# Mutating a minibinder against a Pedobacter DUF2938 protein

The target is a DUF2938 domain-containing protein from an unclassified Pedobacter.

Target sequence: MINPFVKTVVCSIAGTTMMTASSALMSLIGQDFREPERLRGLITRALPFIPKKARSLSAWAAHYAMGAVFSAVYVKLWEAKKLKPTATCGLTLGVASGLIGIAIWKATFAAHPLSPLMNYKRFYLQRIPAHIVFAIFATIAYQAMQKQEEGKNDIEKQGSIELS

Starting binder: PMSKEELRRALLALQEYEEELDDLVDEADEEGNEEREPELQERQPELIEEMEPLYEQYRQYDQ

Backbone model:
Amino acid sequence: MINPFVKTVVCSIAGTTMMTASSALMSLIGQDFREPERLRGLITRALPFIPKKARSLSAWAAHYAMGAVFSAVYVKLWEAKKLKPTATCGLTLGVASGLIGIAIWKATFAAHPLSPLMNYKRFYLQRIPAHIVFAIFATIAYQAMQKQEEGKNDIEKQGSIELS
Amino acid sequence: PMSKEELRRALLALQEYEEELDDLVDEADEEGNEEREPELQERQPELIEEMEPLYEQYRQYDQ
């Protein structure tokens, strides 16, 4: 059985990476709304005296850490069998996560003394499809790990029967 | 005293320069220009210091 912590990490990597790619695509028209770039900009304005590479690393670390938080919730719900890891559930989780993501970003910008001048309505609206992408790919990763577990169990079960 | 619109235009100009400065830092780093890259990096805190008083004035219009 795959450890739920490992499931969370794998789901986070898959979901966060694909969410960032989708945000990059949406950023081709207009302002750059990629999440790690917006985070790096906030860090730059808060801590400009540290090197750009350290600010970038911190922004990417924060981005994947938030992905891990969302994925931990998904994995907990899936492991407790309160939700099924299906495309319909992934869409629902994505919309819910997107709304929560908007709230988190609003709080972050409100707390920052030098928040950027940007089109906030469009930034927040893009968080919904971005988190739908996150949830879909997190679901795909979870399903792949489920299939791997089921395959292992079937092999072990068949080997046990053959030896008896 | 600057109007709200003048402050917004000044802040947008500084923000655009901030983005250009980030790109110039990356370019100097990729070229291995060990003199230019730190010179550009040192301009970033100076730019933030320039923005701060303008943001303070601008926020007063949003009260």

All structures are predicted, and the binding outcomes are computed from them rather than measured.

## Trial 1: Q15D/E19Y/E52V

In the starting binder, the first reference, Q15 hydrogen-bonds to target R45 and the L117 backbone, E52 rests against target L114, and E19 has no stable partner. The mutations are predicted to diminish binding sharply and are discarded. No reliable complex emerges; aspartate may be too short to replace Q15, but its effect is not isolated.

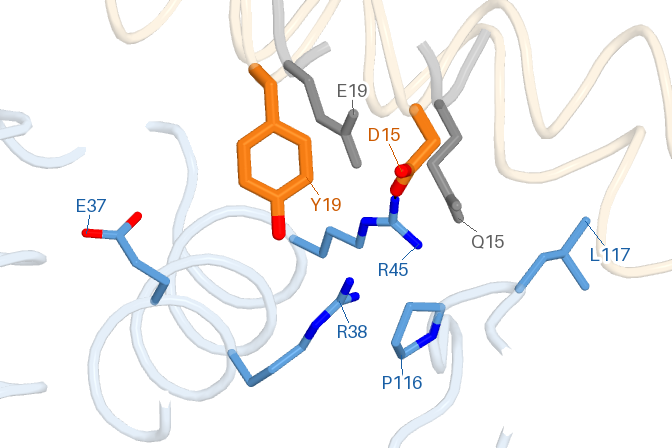
Q15D/E19Y near target R38, R45 and L117, with old side chains gray, new ones orange and target residues blue. In every panel, a dashed line is a polar contact in that particular model; the text follows the consensus of the predictions, so the two can differ.

## Trial 2: D29E/Y61V/Q63P

Binder D29 forms a salt bridge with target K53, while Y61 and Q63 lie outside the interface. This set is computed to be favorable and becomes the reference. E29 only grazes K53, and V61 and P63 find no partners, so the contacts leave the gain unexplained.

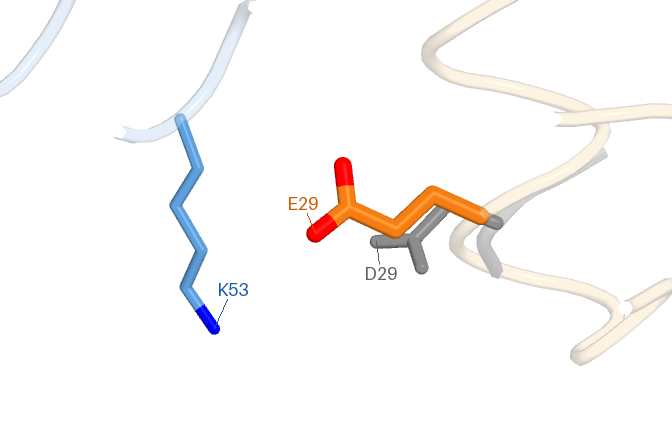
D29E beside target K53.

## Trial 3: Q41I/R59M

On the binder's second helix, Q41 and R59 hydrogen-bond to the target backbone at K52 and P113, respectively. Predicted affinity is much lower, and the reference stands. Neither replacement holds a contact, probably because hydrocarbon and thioether side chains cannot reproduce those bonds.

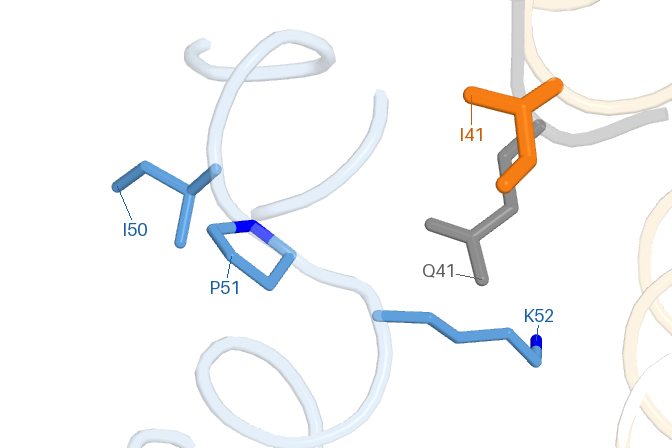
Q41I near target I50, P51 and K52.

## Trial 4: D26H/P45I

Binder D26 pairs with target K52, and P45 lies against target P48 and F49. The variant is less likely to bind, by the model, and is dropped. I45 keeps both neighbors, whereas H26 touches K52 without a salt bridge, making the lost charge the likelier cause.

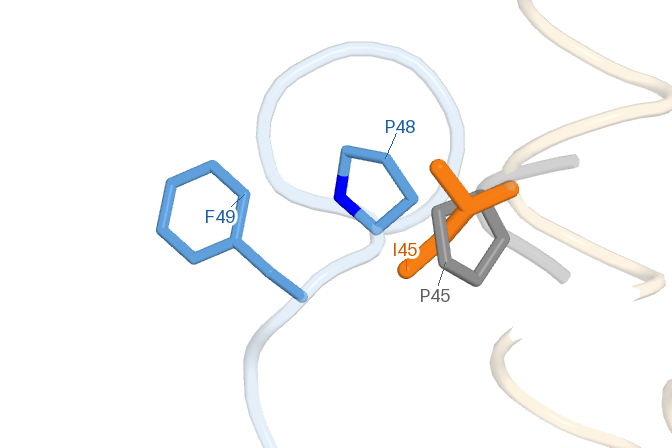
P45I beside target P48 and F49.

## Trial 5: D26E/E29L/Y55W

Binder D26 pairs with target K52, E29 grazes K53, and Y55 contacts target L114 while hydrogen-bonding to R45 and the S115 backbone. Computed to be strongly unfavorable, the set is rejected. E26 retains the salt bridge and L29 remains peripheral. W55 lies against target L114, S115 and L117 without hydrogen bonds. Its bulk may displace binder M51 and E52, which both lose contacts.

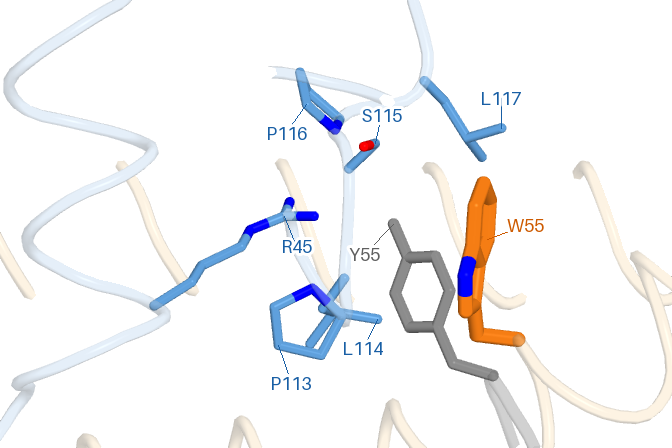
Y55W among target R45, L114, S115 and L117.

## Trial 6: L11F/E52D/R59M

Binder L11 brushes target L117, E52 contacts L114, and R59 bonds to the target's P113 backbone. Predicted affinity is lower, leaving the reference unchanged. F11 reaches L114 and L117, but the shorter D52 scarcely meets L114, M59 disengages, and binder Y55 loses its bond to target R45. These losses apparently outweigh the added packing.

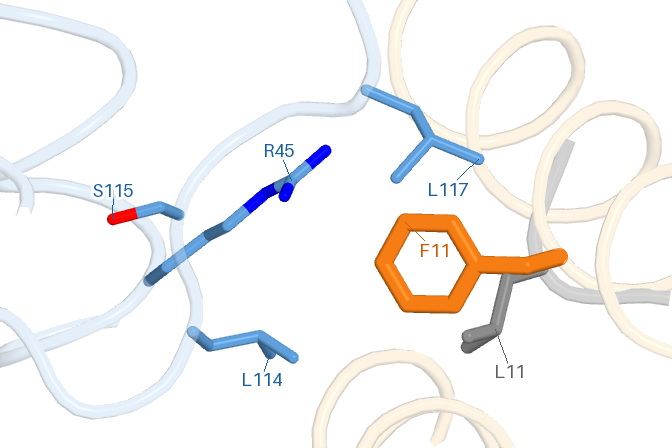
L11F near target L114 and L117.

## Trial 7: L11K/E18L/V25A

Along the binder's first helix, L11 brushes target L117, E18 forms a salt bridge with target R45, and V25 contacts target K52. By the model, the variant is far less likely to bind, so it is dropped. It has no dependable placement. Removing an acid and adding a lysine plausibly suits this basic surface poorly.

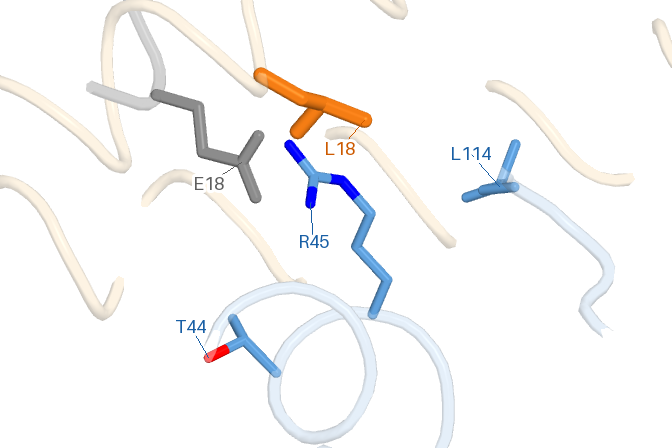
E18L near target T44, R45 and L114.

## Trial 8: Q44L/P45I/E52L

Binder Q44 hydrogen-bonds to target R55, P45 meets target P48 and F49, and E52 touches target L114. Together the mutations are predicted to boost binding, and all enter the reference. L44 covers target T44 and P48, I45 keeps proline's partners, and L52 spans target P113 and L114. Better hydrophobic packing probably compensates for hydrogen bonds lost at binder positions 44, 55 and 59, though no single mutation can be credited.

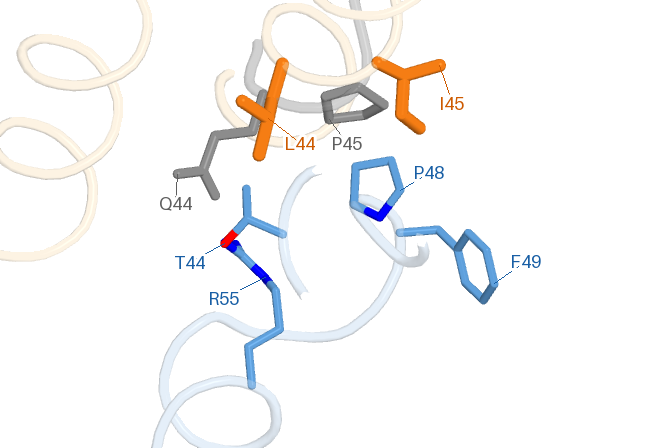
Q44L/P45I with target T44, P48, F49 and R55.

## Trial 9: L11W/Q41F/L44Y

Binder L11 contacts target L117, Q41 bonds to the target's I50 backbone, and L44 covers target T44 and P48. The combination is computed to be highly unfavorable and is not kept. The model finds no convincing arrangement. The large rings may crowd the interface, and phenylalanine cannot supply glutamine's hydrogen bond.

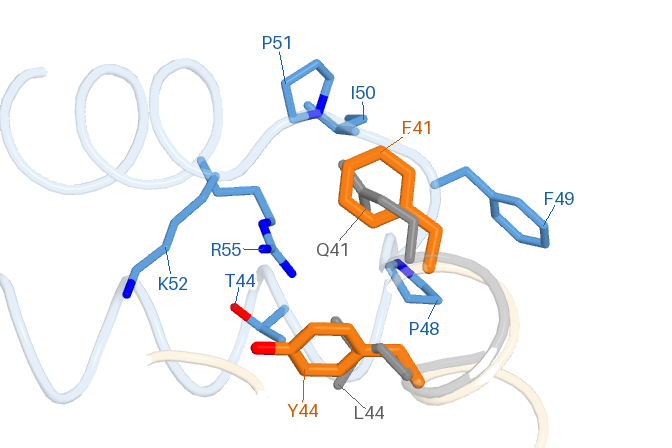
Q41F/L44Y near target T44, P48, I50 and R55.

## Trial 10: Q15E/Y55Q

Binder Q15 bonds to target R45 and the L117 backbone, while Y55 lies across target P113, L114, S115 and L117. Predicted affinity is far lower, so the reference holds. E15 keeps both partners and forms a salt bridge with R45, but Q55 touches only L114. Losing the ring's broad packing surface is the likelier cost.

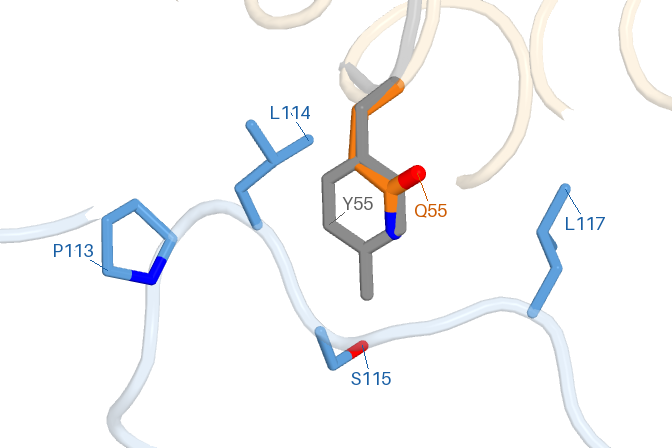
Y55Q beside target P113, L114, S115 and L117.

## Trial 11: E29I/Q41M/L52E

Binder E29 touches target K53, Q41 bonds to the target's I50 backbone, and L52 covers target P113 and L114. These mutations are predicted to diminish binding greatly and are discarded. I29 disengages, M41 trades its hydrogen bond for packing against target P48 and F49, and E52 hardly reaches L114. Polarity seems mismatched at both 41 and 52, and several contacts with target K52 also disappear.

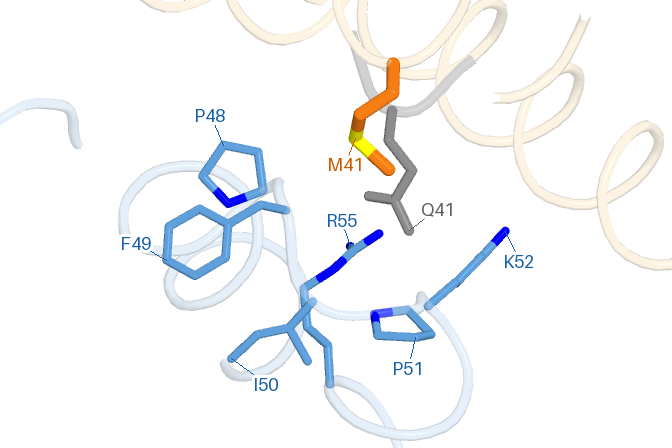
Q41M near target P48, F49 and I50.

## Trial 12: Q15Y/L44Y/Y55L

Binder Q15 links target R45 and L117, L44 meets target T44 and P48, and Y55 covers the target loop around L114. The model rates this variant much less likely to bind, and the reference stays. Y15 packs against that loop and bonds to its S115 backbone, Y44 exchanges P48 for target R55, and L55 retains only L114. Losing Q15's original bonds and Y55's reach may both matter.

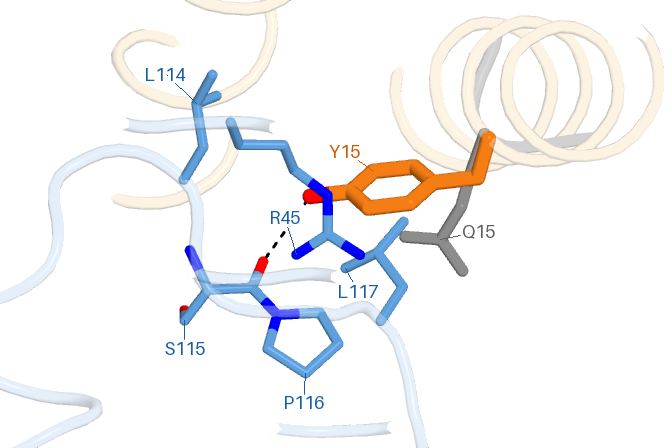
Q15Y among target R45, S115, P116 and L117.

## Trial 13: L11Q/E29D

Binder L11 and E29 rest against target L117 and K53, respectively. Predicted affinity is higher, and this variant becomes the reference. Q11 still contacts L117, while the restored D29 regains its salt bridge. Binder E37 and Q41 add bonds to the target backbone at K52 and F49. Better seating along this stretch may explain the gain, although the two mutations are not separated.

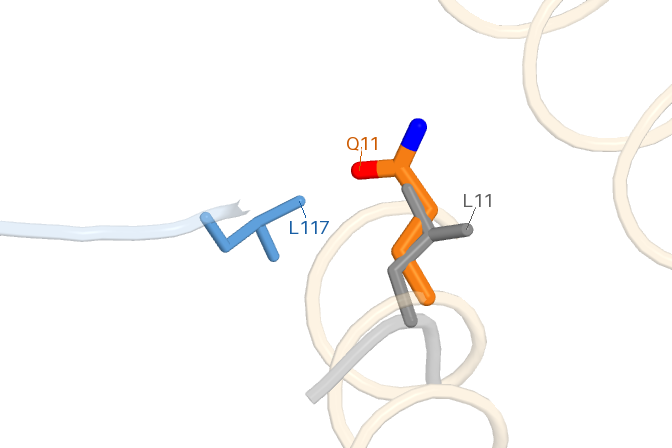
L11Q beside target L117.

## Trial 14: Q11L/D26H/Y55E

Binder Q11 touches target L117, D26 pairs with target K52, and Y55 bonds to target R45 while covering L114 and L117. The set is computed to be unfavorable and is dropped. L11 merely brushes L117, H26 meets target K52 and K53 without a salt bridge, and E55 keeps only L114. The lost charge pair and ring probably both contribute.

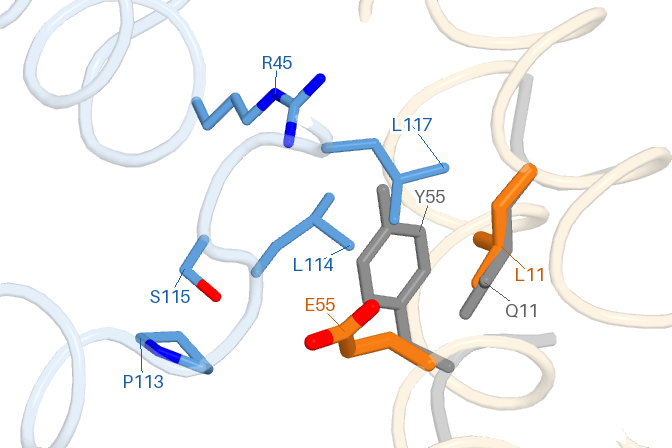
Q11L/Y55E near target R45, L114 and L117.

## Trial 15: Q15M/D22E/Y55E

Binder Q15 and Y55 both connect target R45 with the loop bearing L117. Binder D22 pairs with target R40 and hydrogen-bonds through its backbone to target K52. The mutations are predicted to diminish binding severely and are rejected. No trustworthy complex results, perhaps because both links between R45 and the loop change at once.

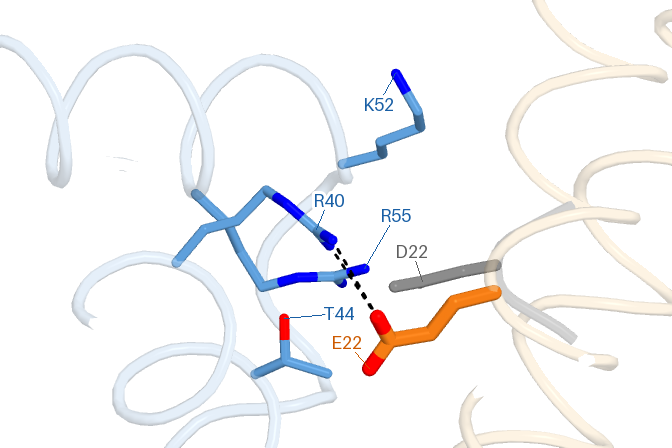
D22E near target R40, K52 and R55.

## Trial 16: Q15N/E37K/L52E

Binder Q15 engages target R45 and L117, E37 contacts target P51 and the K52 backbone, and L52 meets target L114. Binding is far less likely, by the model, and the reference remains. The binder's placement is uncertain. Asparagine may fall short, lysine adds positive charge near target lysines, and glutamate removes a hydrophobic partner for L114.

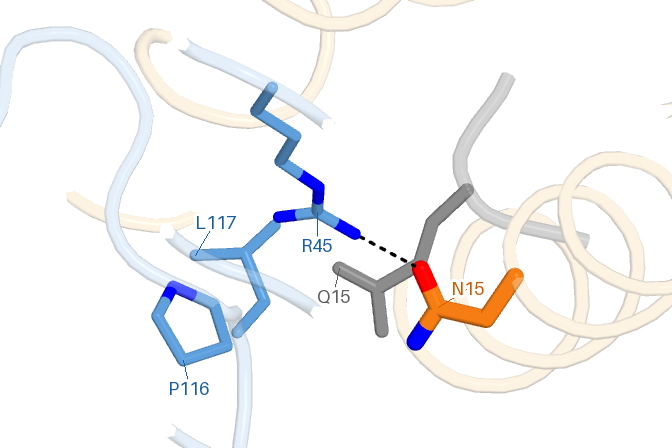
Q15N beside target R45, P116 and L117.

## Trial 17: I48F/M51L/L52Q

Binder I48 contacts target R45 and P48, M51 touches R45 and L114, and L52 also meets target L114. Computed to be very unfavorable, the set is not adopted. Without a reliable complex the cause is unclear, but reshaping these neighbors together may disrupt the binder's hydrophobic patch.

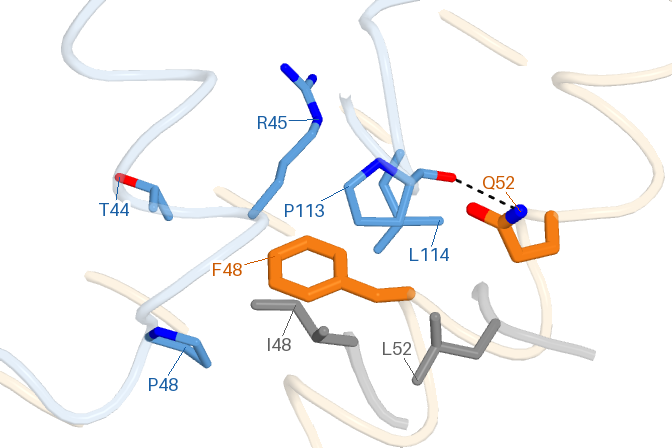
I48F/L52Q near target R45, P48 and L114.

## Trial 18: D22E/I48F/Y55F

Binder D22 engages target R40 and K52, I48 contacts target R45 and P48, and Y55 bonds to R45 while covering target L114 and L117. Predicted affinity is essentially unchanged, and the reference is retained. E22 keeps only R40, F48 additionally reaches target T44 and L114, and F55 preserves the packing without the hydrogen bond. The ring may matter more than its hydroxyl, though F48 could be offsetting losses.

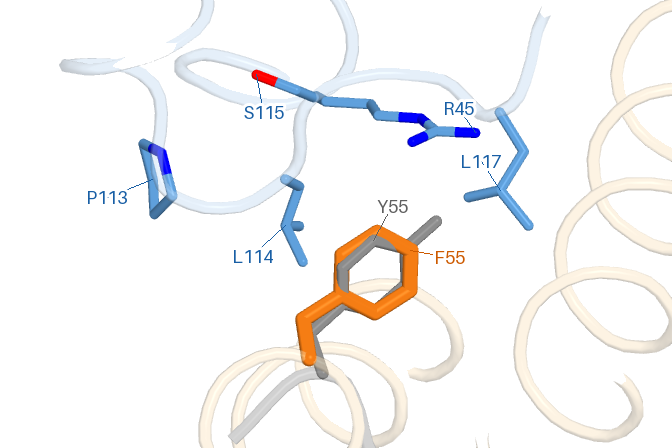
Y55F among target R45, L114 and L117.

## Final design

The best design comes from trial 13 and carries L11Q/Q44L/P45I/E52L/Y61V/Q63P. Its interface is modelled with confidence, and its predicted affinity is much higher than the starting binder's.

Final sequence: PMSKEELRRAQLALQEYEEELDDLVDEADEEGNEEREPELQERLIELIEEMLPLYEQYRQVDP

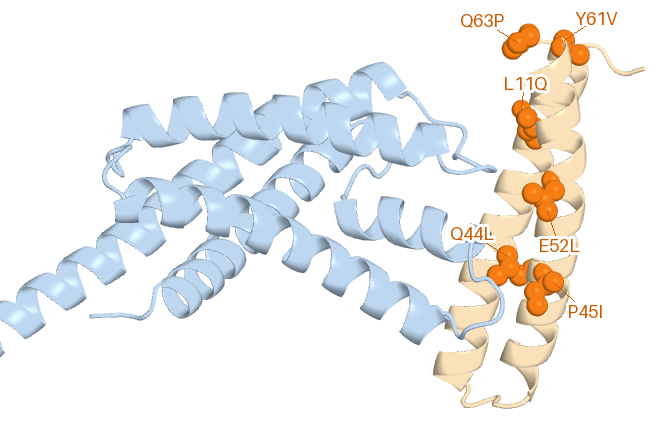
The final complex, with the target pale blue, the binder pale orange and side chains that differ from the start as orange spheres.

## What the predictions favor

On the binder's first helix, the predictions favor acids facing the target's basic residues: E18 for R45, D22 for R40, D26 for K52 and, less strictly, D29 for K53. Glutamine is preferred at binder positions 15 and 41, where its amide bonds to the backbone of target loops.

On the second helix, they favor hydrophobic side chains at 44, 45, 48, 51 and 52, covering the target surface around P48, F49 and L114. Binder position 55 suits tyrosine, or possibly phenylalanine, against target L114 and L117.

Because mutations come in groups, individual preferences remain inferences. The predictions argue against removing the binder's negative charge at 18 or 26, reversing it at 37, replacing Q15 or Q41, placing tyrosine at 44, making 52 polar, or putting tryptophan or a nonaromatic residue at 55.